A glutamate juts from a helix of small ubiquitin-related modifier, with lysines and arginines close by. That protein was our target, and our binder was a nanobody.

The target: MADEKPKEGVKTENDHINLKVAGQDGSVVQFKIKSHTPLSKLMKAYCERQGLTTRQIRFRFDGQPINETDTPAQLEMEDEDTIDVFQQQTGGLISWCIKKIRV

The starting nanobody: EVKLVESGGGLVQPGGSLRLSCAASGRSFSFDVMGWYRQTPGKQRDLVAGIFDDVVYNYGDSVKGRFTISRDNTKNTVYLQMNSLKPEDTAVYYCAAGRYDEDGDVIFEYWGQGTQVTVSS

Computed backbone of the complex, before any changes:
């Protein structure tokens, strides 16, 4: 009985996945989200938890920027995947900081 | 006038459990965001669990999945189930409710008065 239920019609409970959000300070925060929910909602929740505004940060998954309308299903995210958070460079071009996520 | 009322706090031994409840009154509406904060003396309030539309924050390093938030939208009631309590969880727990502003940032407009949780042997 690992961390999954038997397959007797219980797949709907797997619509939620757990995602980790890793900050630049080494912190890790976990959220539960439905696969079809826009990740912008997770970004907003993270900002509230951290005392940040959404205008000053960027989220990346697997090294790629996350757009506001992207969903976990669209990006093929799996349970326990990690999203990286970077601060956006103020007053200038958006900085694409390369930070690799190790699976 | 919207009023949030917390209940369920108290004294509990380490390893014990408590269930906090928070009920909204004054008008019938669902909040976009609801959450539980805690505050120890000399520290800032810390969000320990929250519901942001259909995104749930129930886990940070400090609670390691021991707390679970849930909501009854028909009653504007939110709950915090706290398991495996530790002395470090001793704090005043506040319920909060709110909305998103025009920029999409969370605004908690309503706060309860808090309920004391004390974990001590």
């Amino acid at each position: 009985m690992a961390d999954e239920k038997p397959k007797e019609g219980v797949k709907t409970e797997n619509d939620h996945i757990n995602l980790k959000v890793a900050g630049q300070d080494g912190s890790v925060v976990q959220f539960k989200i439905k696969s079809h929910t826009p990740l912008s909602k997770l970004m907003k929740a993270y900002c509230e938890r951290q005392g940040l505004t959404t205008r000053q940060i960027r989220f990346r998954f697997d090294g790629q920027p996350i757009n506001e309308t992207d969903t976990p299903a669209q990006l093929e995210m799996e349970d326990e995947d990690t999203i990286d958070v970077f601060q956006q460079q103020t007053g200038g071009l958006i900085s694409w900081c390369i930070k690799k996520i190790r699976v | 006038e919207v009023k949030l009322v917390e209940s369920g706090g108290g004294l509990v031994q380490p390893g014990g459990s408590l269930r906090l409840s928070c009920a909204a009154s004054g008008r019938s509406f669902s909040f976009d965001v609801m959450g539980w904060y805690r505050q120890t003396p000399g520290k800032q309030r810390d969000l320990v669990a929250g519901i942001f539309d259909d995104v749930v924050y129930n886990y940070g390093d400090s609670v390691k999945g021991r707390f679970t938030i849930s909501r009854d939208n028909t009653k504007n009631t939110v709950y915090l189930q706290m398991n495996s309590l530790k002395p470090e969880d001793t704090a005043v727990y506040y319920c909060a409710a709110g909305r998103y502003d025009e920029d999409g940032d969370v605004i908690f407009e309503y706060w309860g008065q808090g309920t004391q949780v004390t974990v001590s042997s």

Every structure and verdict here came from computation, and no affinity was measured. Numbering runs sequentially along each chain, with no antibody scheme. Swaps were always in the binder, and the partners they touched were always on the target. Each mutant was made from the template, our best design at that moment.

## Mutant 1

We began with N58W+D105Q+V106R, in CDR2 and CDR3. The starting nanobody had no reliable placement, so the old contacts were unknown. Scoring these swaps suggested poorer binding. The mutant could not be placed either, leaving no structural explanation, and we kept the start.

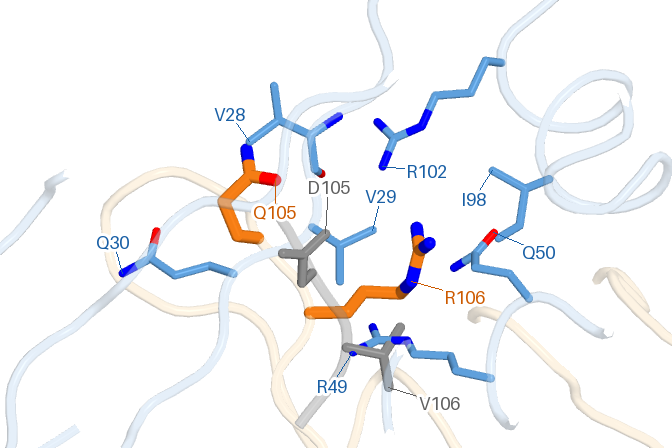
V106R and D105Q near target V29, Q30 and R49, with the old binder laid onto the new pose, old side chains gray, new ones orange and target residues blue. Only one of the repeated predictions is pictured each time, with dashes for its possible hydrogen bonds; a bond that most other predictions lack is treated as absent in the text.

## Mutant 2

Next came F52W+Y57F+G98R, in the same loops, again with no known contacts. These swaps were predicted to strengthen binding, and the mutant became the template.

Now we had a pose. W52 lay against target helix residues K44, A45 and E48, our glutamate. F57 met F31, A45 and R49, while R98 formed a salt bridge with E48. A broader ring and a complementary charge plausibly anchored the binder, though no swap was tested alone.

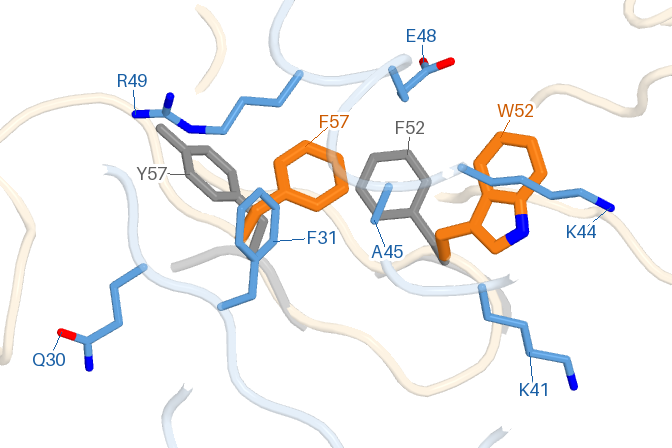
Y57F and F52W beside target F31, K44, A45, E48 and R49.

## Mutant 3

D53Q+D54Q+Y100K replaced a salt bridge to K41, a hydrogen bond to T37 and a hydrogen bond to E48, respectively. Against the template, this set was predicted to underperform. Its placement was uncertain, but removing acids and adding a lysine may have suited this basic surface poorly.

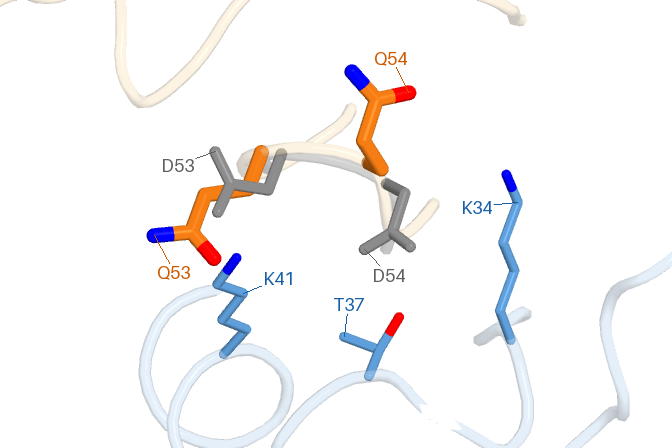
D54Q and D53Q near target K34, T37 and K41, with the mutant laid onto the template's pose.

## Mutant 4

Consider W52F+V56I+R98T. W52 had covered the helix, V56 had bonded backbone to backbone with K32, and R98 had paired with E48. The calculation suggested much poorer binding, with no dependable pose. The smaller ring and missing charge probably loosened the hold around E48.

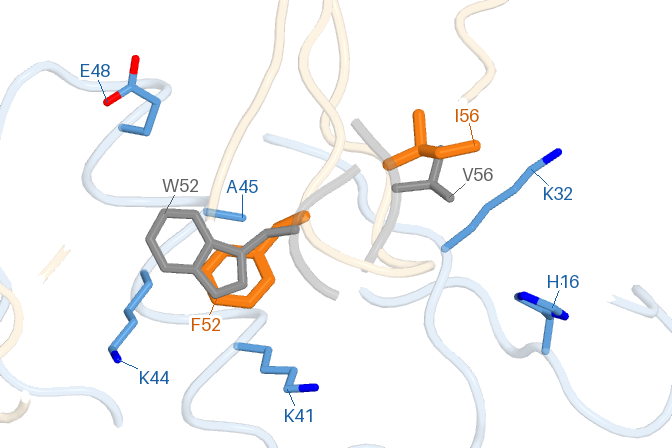
W52F and V56I with target K32, K44, A45 and E48.

## Mutant 5

In V55W+R98F+D103Y, the old valine had nestled among F31, I33, K41, L42 and A45. R98 had held E48, and D103 had a backbone hydrogen bond with target R55. These swaps were predicted to weaken binding sharply. No convincing complex emerged. Perhaps tryptophan overfilled the valine's space, and phenylalanine could not replace a salt bridge.

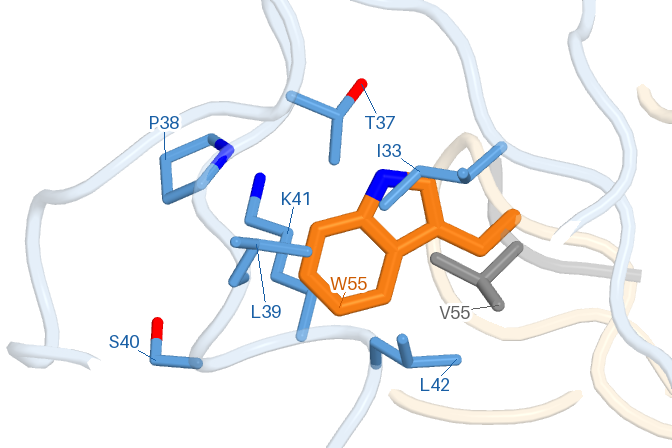
V55W near target I33, T37, K41 and L42, with the mutant laid onto the template's pose.

## Mutant 6

V33T+W52L+D105R spanned all three loops. Binder V33 had rested on E48 and W52 on the helix, while D105 had no lasting partner. In the prediction, this set fell far behind the template. It found no settled position, and losing the broad aromatic face was one plausible cause.

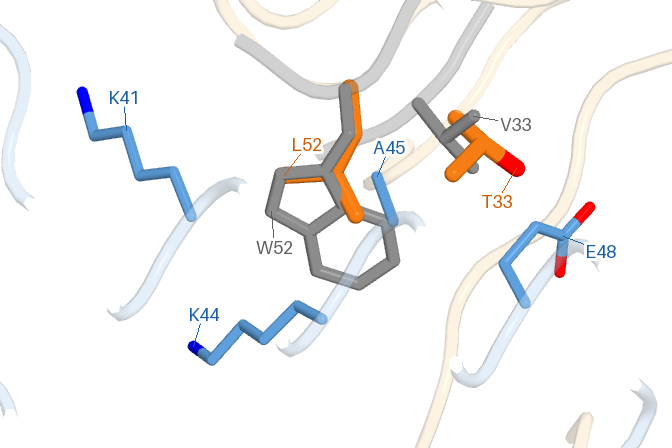
W52L and V33T beside target K41, K44, A45 and E48.

## Mutant 7

W52F+F57K+Y100I changed three aromatics: W52 on the helix, F57 against F31, A45 and R49, and Y100, hydrogen-bonded to E48. Scoring pointed to much poorer binding. Without a trustworthy pose, we could only suspect that too much aromatic packing had gone at once.

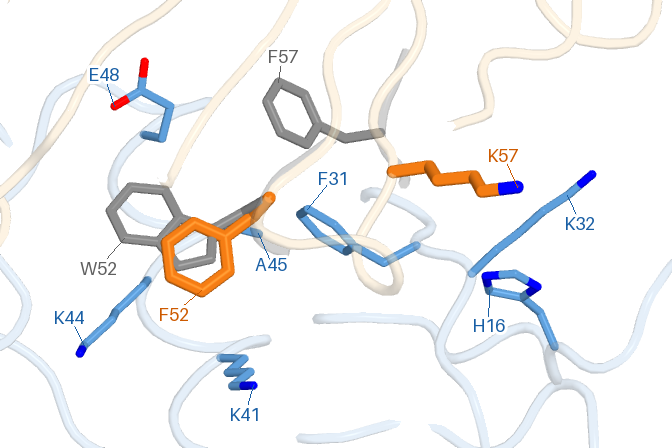
W52F and F57K near target F31, K32, A45 and E48, with the mutant laid onto the template's pose.

## Mutant 8

D53K+Y100M+D103E altered the salt bridge partner of K41 and the hydrogen-bonding partners of E48 and target R55. The swaps were computed to weaken binding greatly, and the placement became unclear. A lysine facing K41 may have been repelled, and methionine lacked tyrosine's hydroxyl.

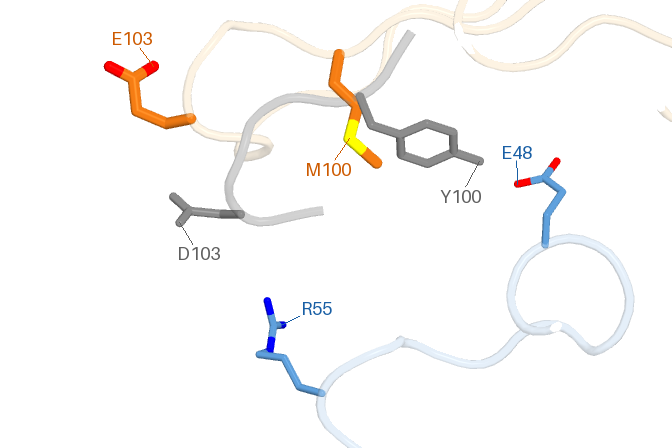
D103E and Y100M near target E48 and R55, with the mutant laid onto the template's pose.

## Mutant 9

Then came N58L+Y100I+D105R. N58 had a backbone hydrogen bond with R49, Y100 bonded to E48, and D105 touched nothing consistently. This set was predicted to outperform the template by far, and replaced it.

L58 settled against V29, F31 and R49, I100 against K44 and E48, and R105 against target T53. The pose shifted: binder V56 gained F31 and target I33, V55 traded F31 for T37, and D54 lost its bond to T37. Better hydrophobic coverage of the target's strand was a likely benefit. Y100I and D105R had each appeared in losing mutants, a reminder that a combination's verdict need not apply to each member.

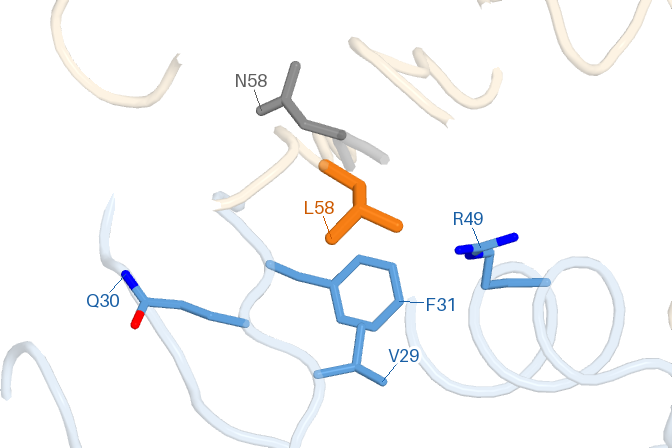
N58L with target V29, Q30, F31 and R49.

## Mutant 10

In V33S+V106I+I107L, both valines had only grazed E48, V106 had also brushed target R102, and I107 had no regular partner. Scoring suggested better binding, and we carried all three swaps forward.

S33 hydrogen-bonded to E48, I106 packed against it, and L107 still made no steady contact. A small hydroxyl and a slightly longer aliphatic chain seemed to enclose the glutamate more snugly.

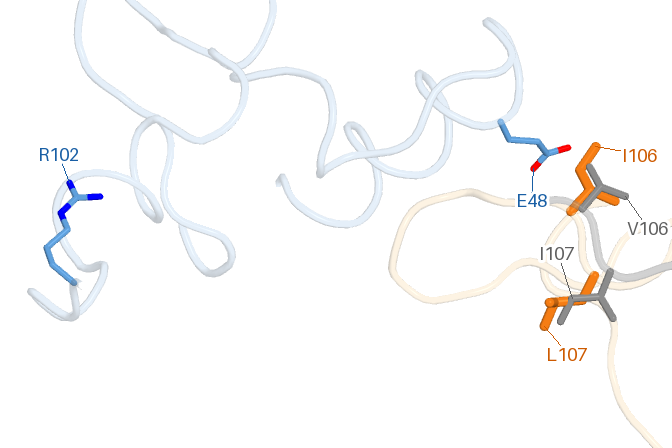
V106I and I107L with target E48 and R102.

## Mutant 11

S33Y+W52Y+D103Y introduced three tyrosines. S33 and W52 had hydrogen-bonded to E48, with W52 also covering F31 and A45. D103 by now had hydrogen bonds to target T54 and a salt bridge with R55. These swaps were predicted to weaken binding severely.

Y33 and Y52 still touched E48 but made no hydrogen bond to it, and Y103 merely skimmed target T53, T54 and R55. Ring packing apparently could not repay the lost polar interactions.

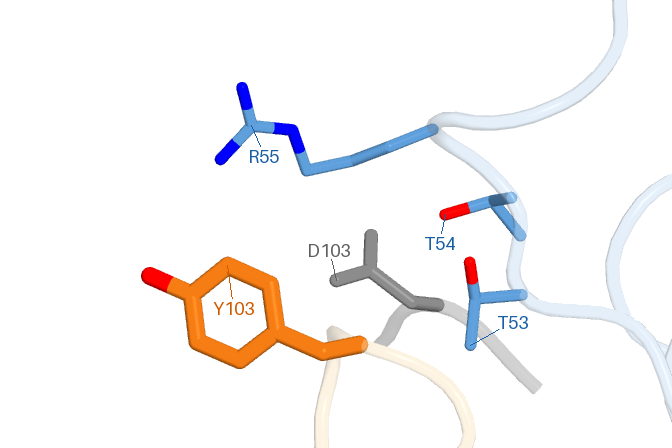
D103Y beside target T53, T54 and R55.

## Mutant 12

Take V56E+D101A+R105H. V56 had sat among target F31, I33, K41 and L42, D101 had brushed K44, and R105 had leaned on T53. The mutant's computed standing was far below the template's. It had no reliable pose, possibly because burying a carboxylate in that largely greasy groove was costly.

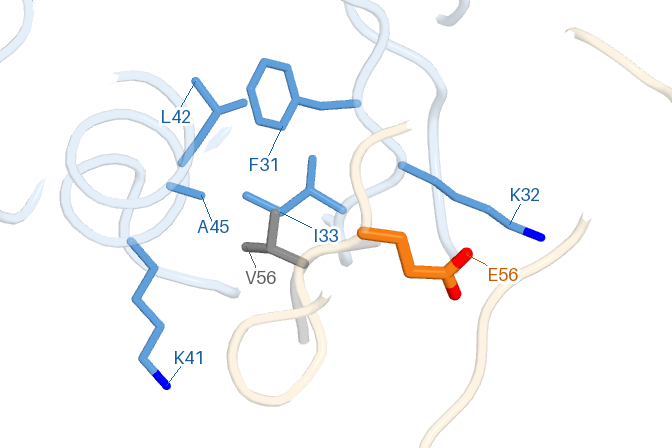
V56E among target F31, I33, K41 and L42.

## Mutant 13

W52L+E102R+I106V changed the tryptophan on F31, A45 and E48, a glutamate in light contact with K44 and T54, and the isoleucine on E48. Scoring indicated poorer binding.

L52 reached K44 and A45 but not E48, V106 hardly met E48, and binder R102 only grazed K44. Elsewhere, D53 gained a salt bridge with K44, while V55 let go of K34. The smaller side chains probably left E48 less well held.

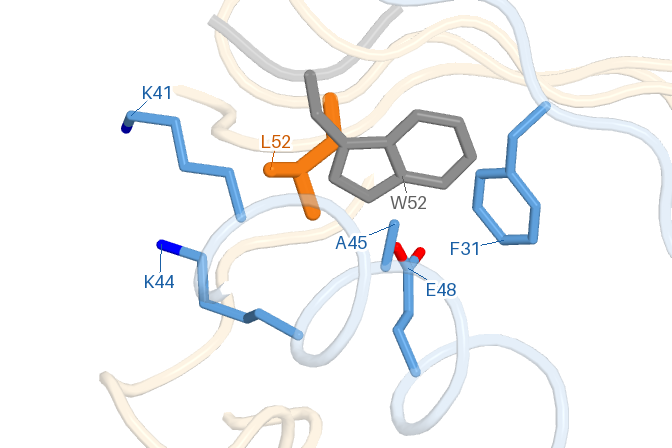
W52L with target F31, K44, A45 and E48.

## Mutant 14

In S33N+V55E+V56Q, S33 had bonded to E48, V55 had paired backbones with K34 and touched T37, and V56 had filled the groove. The swaps were expected to weaken binding greatly. No firm placement survived, and making both valines polar may have spoiled their packing.

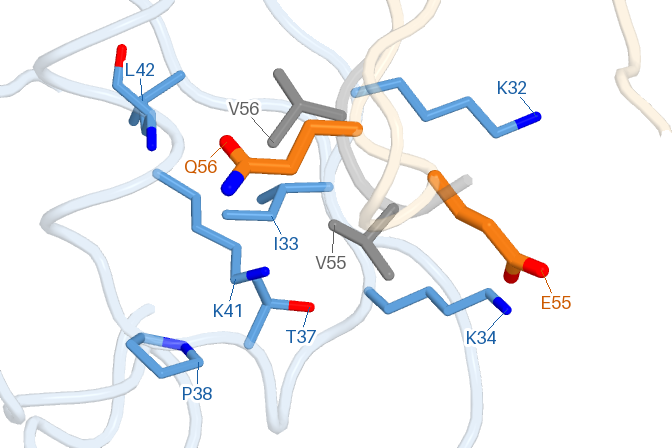
V56Q and V55E near target I33, K34, T37 and L42, with the mutant laid onto the template's pose.

## Mutant 15

W52L+L58S+D103G shortened the tryptophan on the helix, the leucine on V29, F31 and R49, and the aspartate on target T54 and R55. This set was predicted to trail the template badly.

In a shifted pose, L52 met K44 and A45, while S58 and G103 made backbone hydrogen bonds with Q30 and T54, respectively. Those bonds apparently did not compensate for the lost hydrophobic packing and salt bridge.

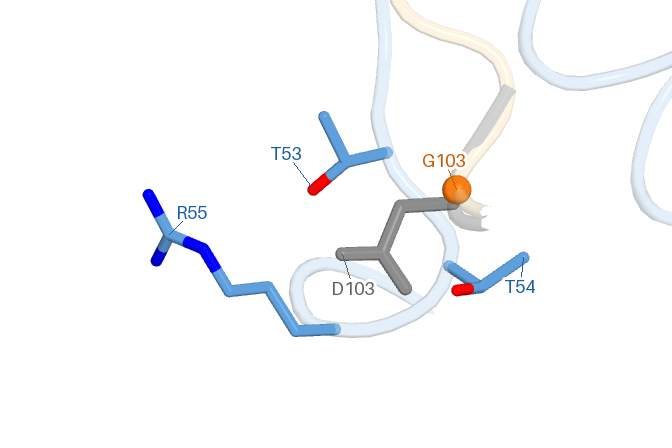
D103G beside target T53, T54 and R55.

## Mutant 16

S33T+V56F+D101S changed the serine bonded to E48, the valine in the groove and the aspartate brushing K44. Scoring suggested much poorer binding. There was no credible pose to inspect, but phenylalanine may have been too large for the groove, or threonine too crowded beside E48.

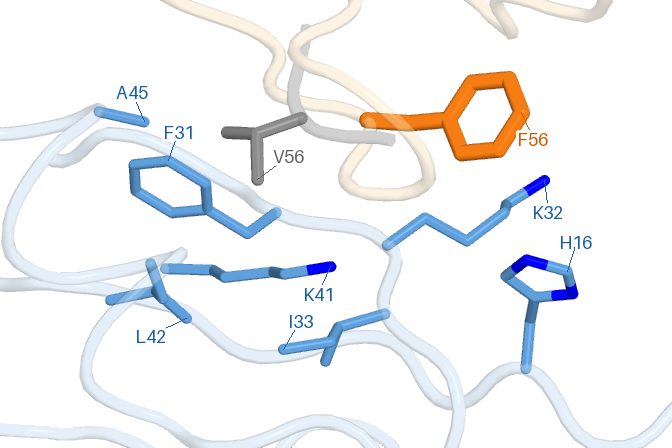
V56F among target F31, I33, K41, L42 and A45.

## What the target wanted

The best design was mutant 10, carrying V33S+F52W+Y57F+N58L+G98R+Y100I+D105R+V106I+I107L. It was predicted to bind far better than the start, with a confidently modelled interface.

Its sequence: EVKLVESGGGLVQPGGSLRLSCAASGRSFSFDSMGWYRQTPGKQRDLVAGIWDDVVFLYGDSVKGRFTISRDNTKNTVYLQMNSLKPEDTAVYYCAARRIDEDGRILFEYWGQGTQVTVSS

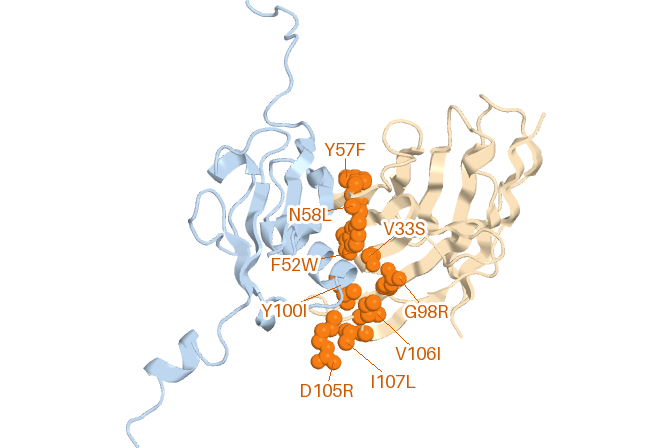
The whole final complex, with the target pale blue, the binder pale orange and side chains that differ from the start as orange spheres.

The predictions favored surrounding target E48 with a positive charge from binder R98, hydrogen bonds from small S33 and broad W52, and aliphatic packing from I100 and I106.

Along the target's strand and groove, they favored hydrophobic CDR2 residues: compact V56 against F31, I33 and L42, L58 against V29 and F31, and V55 and F57 pairing backbones with K34 and K32. At the edges, they favored acids, with binder D53 facing target K41 and binder D103 facing target R55.

Because swaps came in groups, each preference remained an inference. Still, the predictions argued against shrinking binder W52, removing the charge of R98, putting polar or bulky residues in place of V55 or V56, and giving up those flanking aspartates.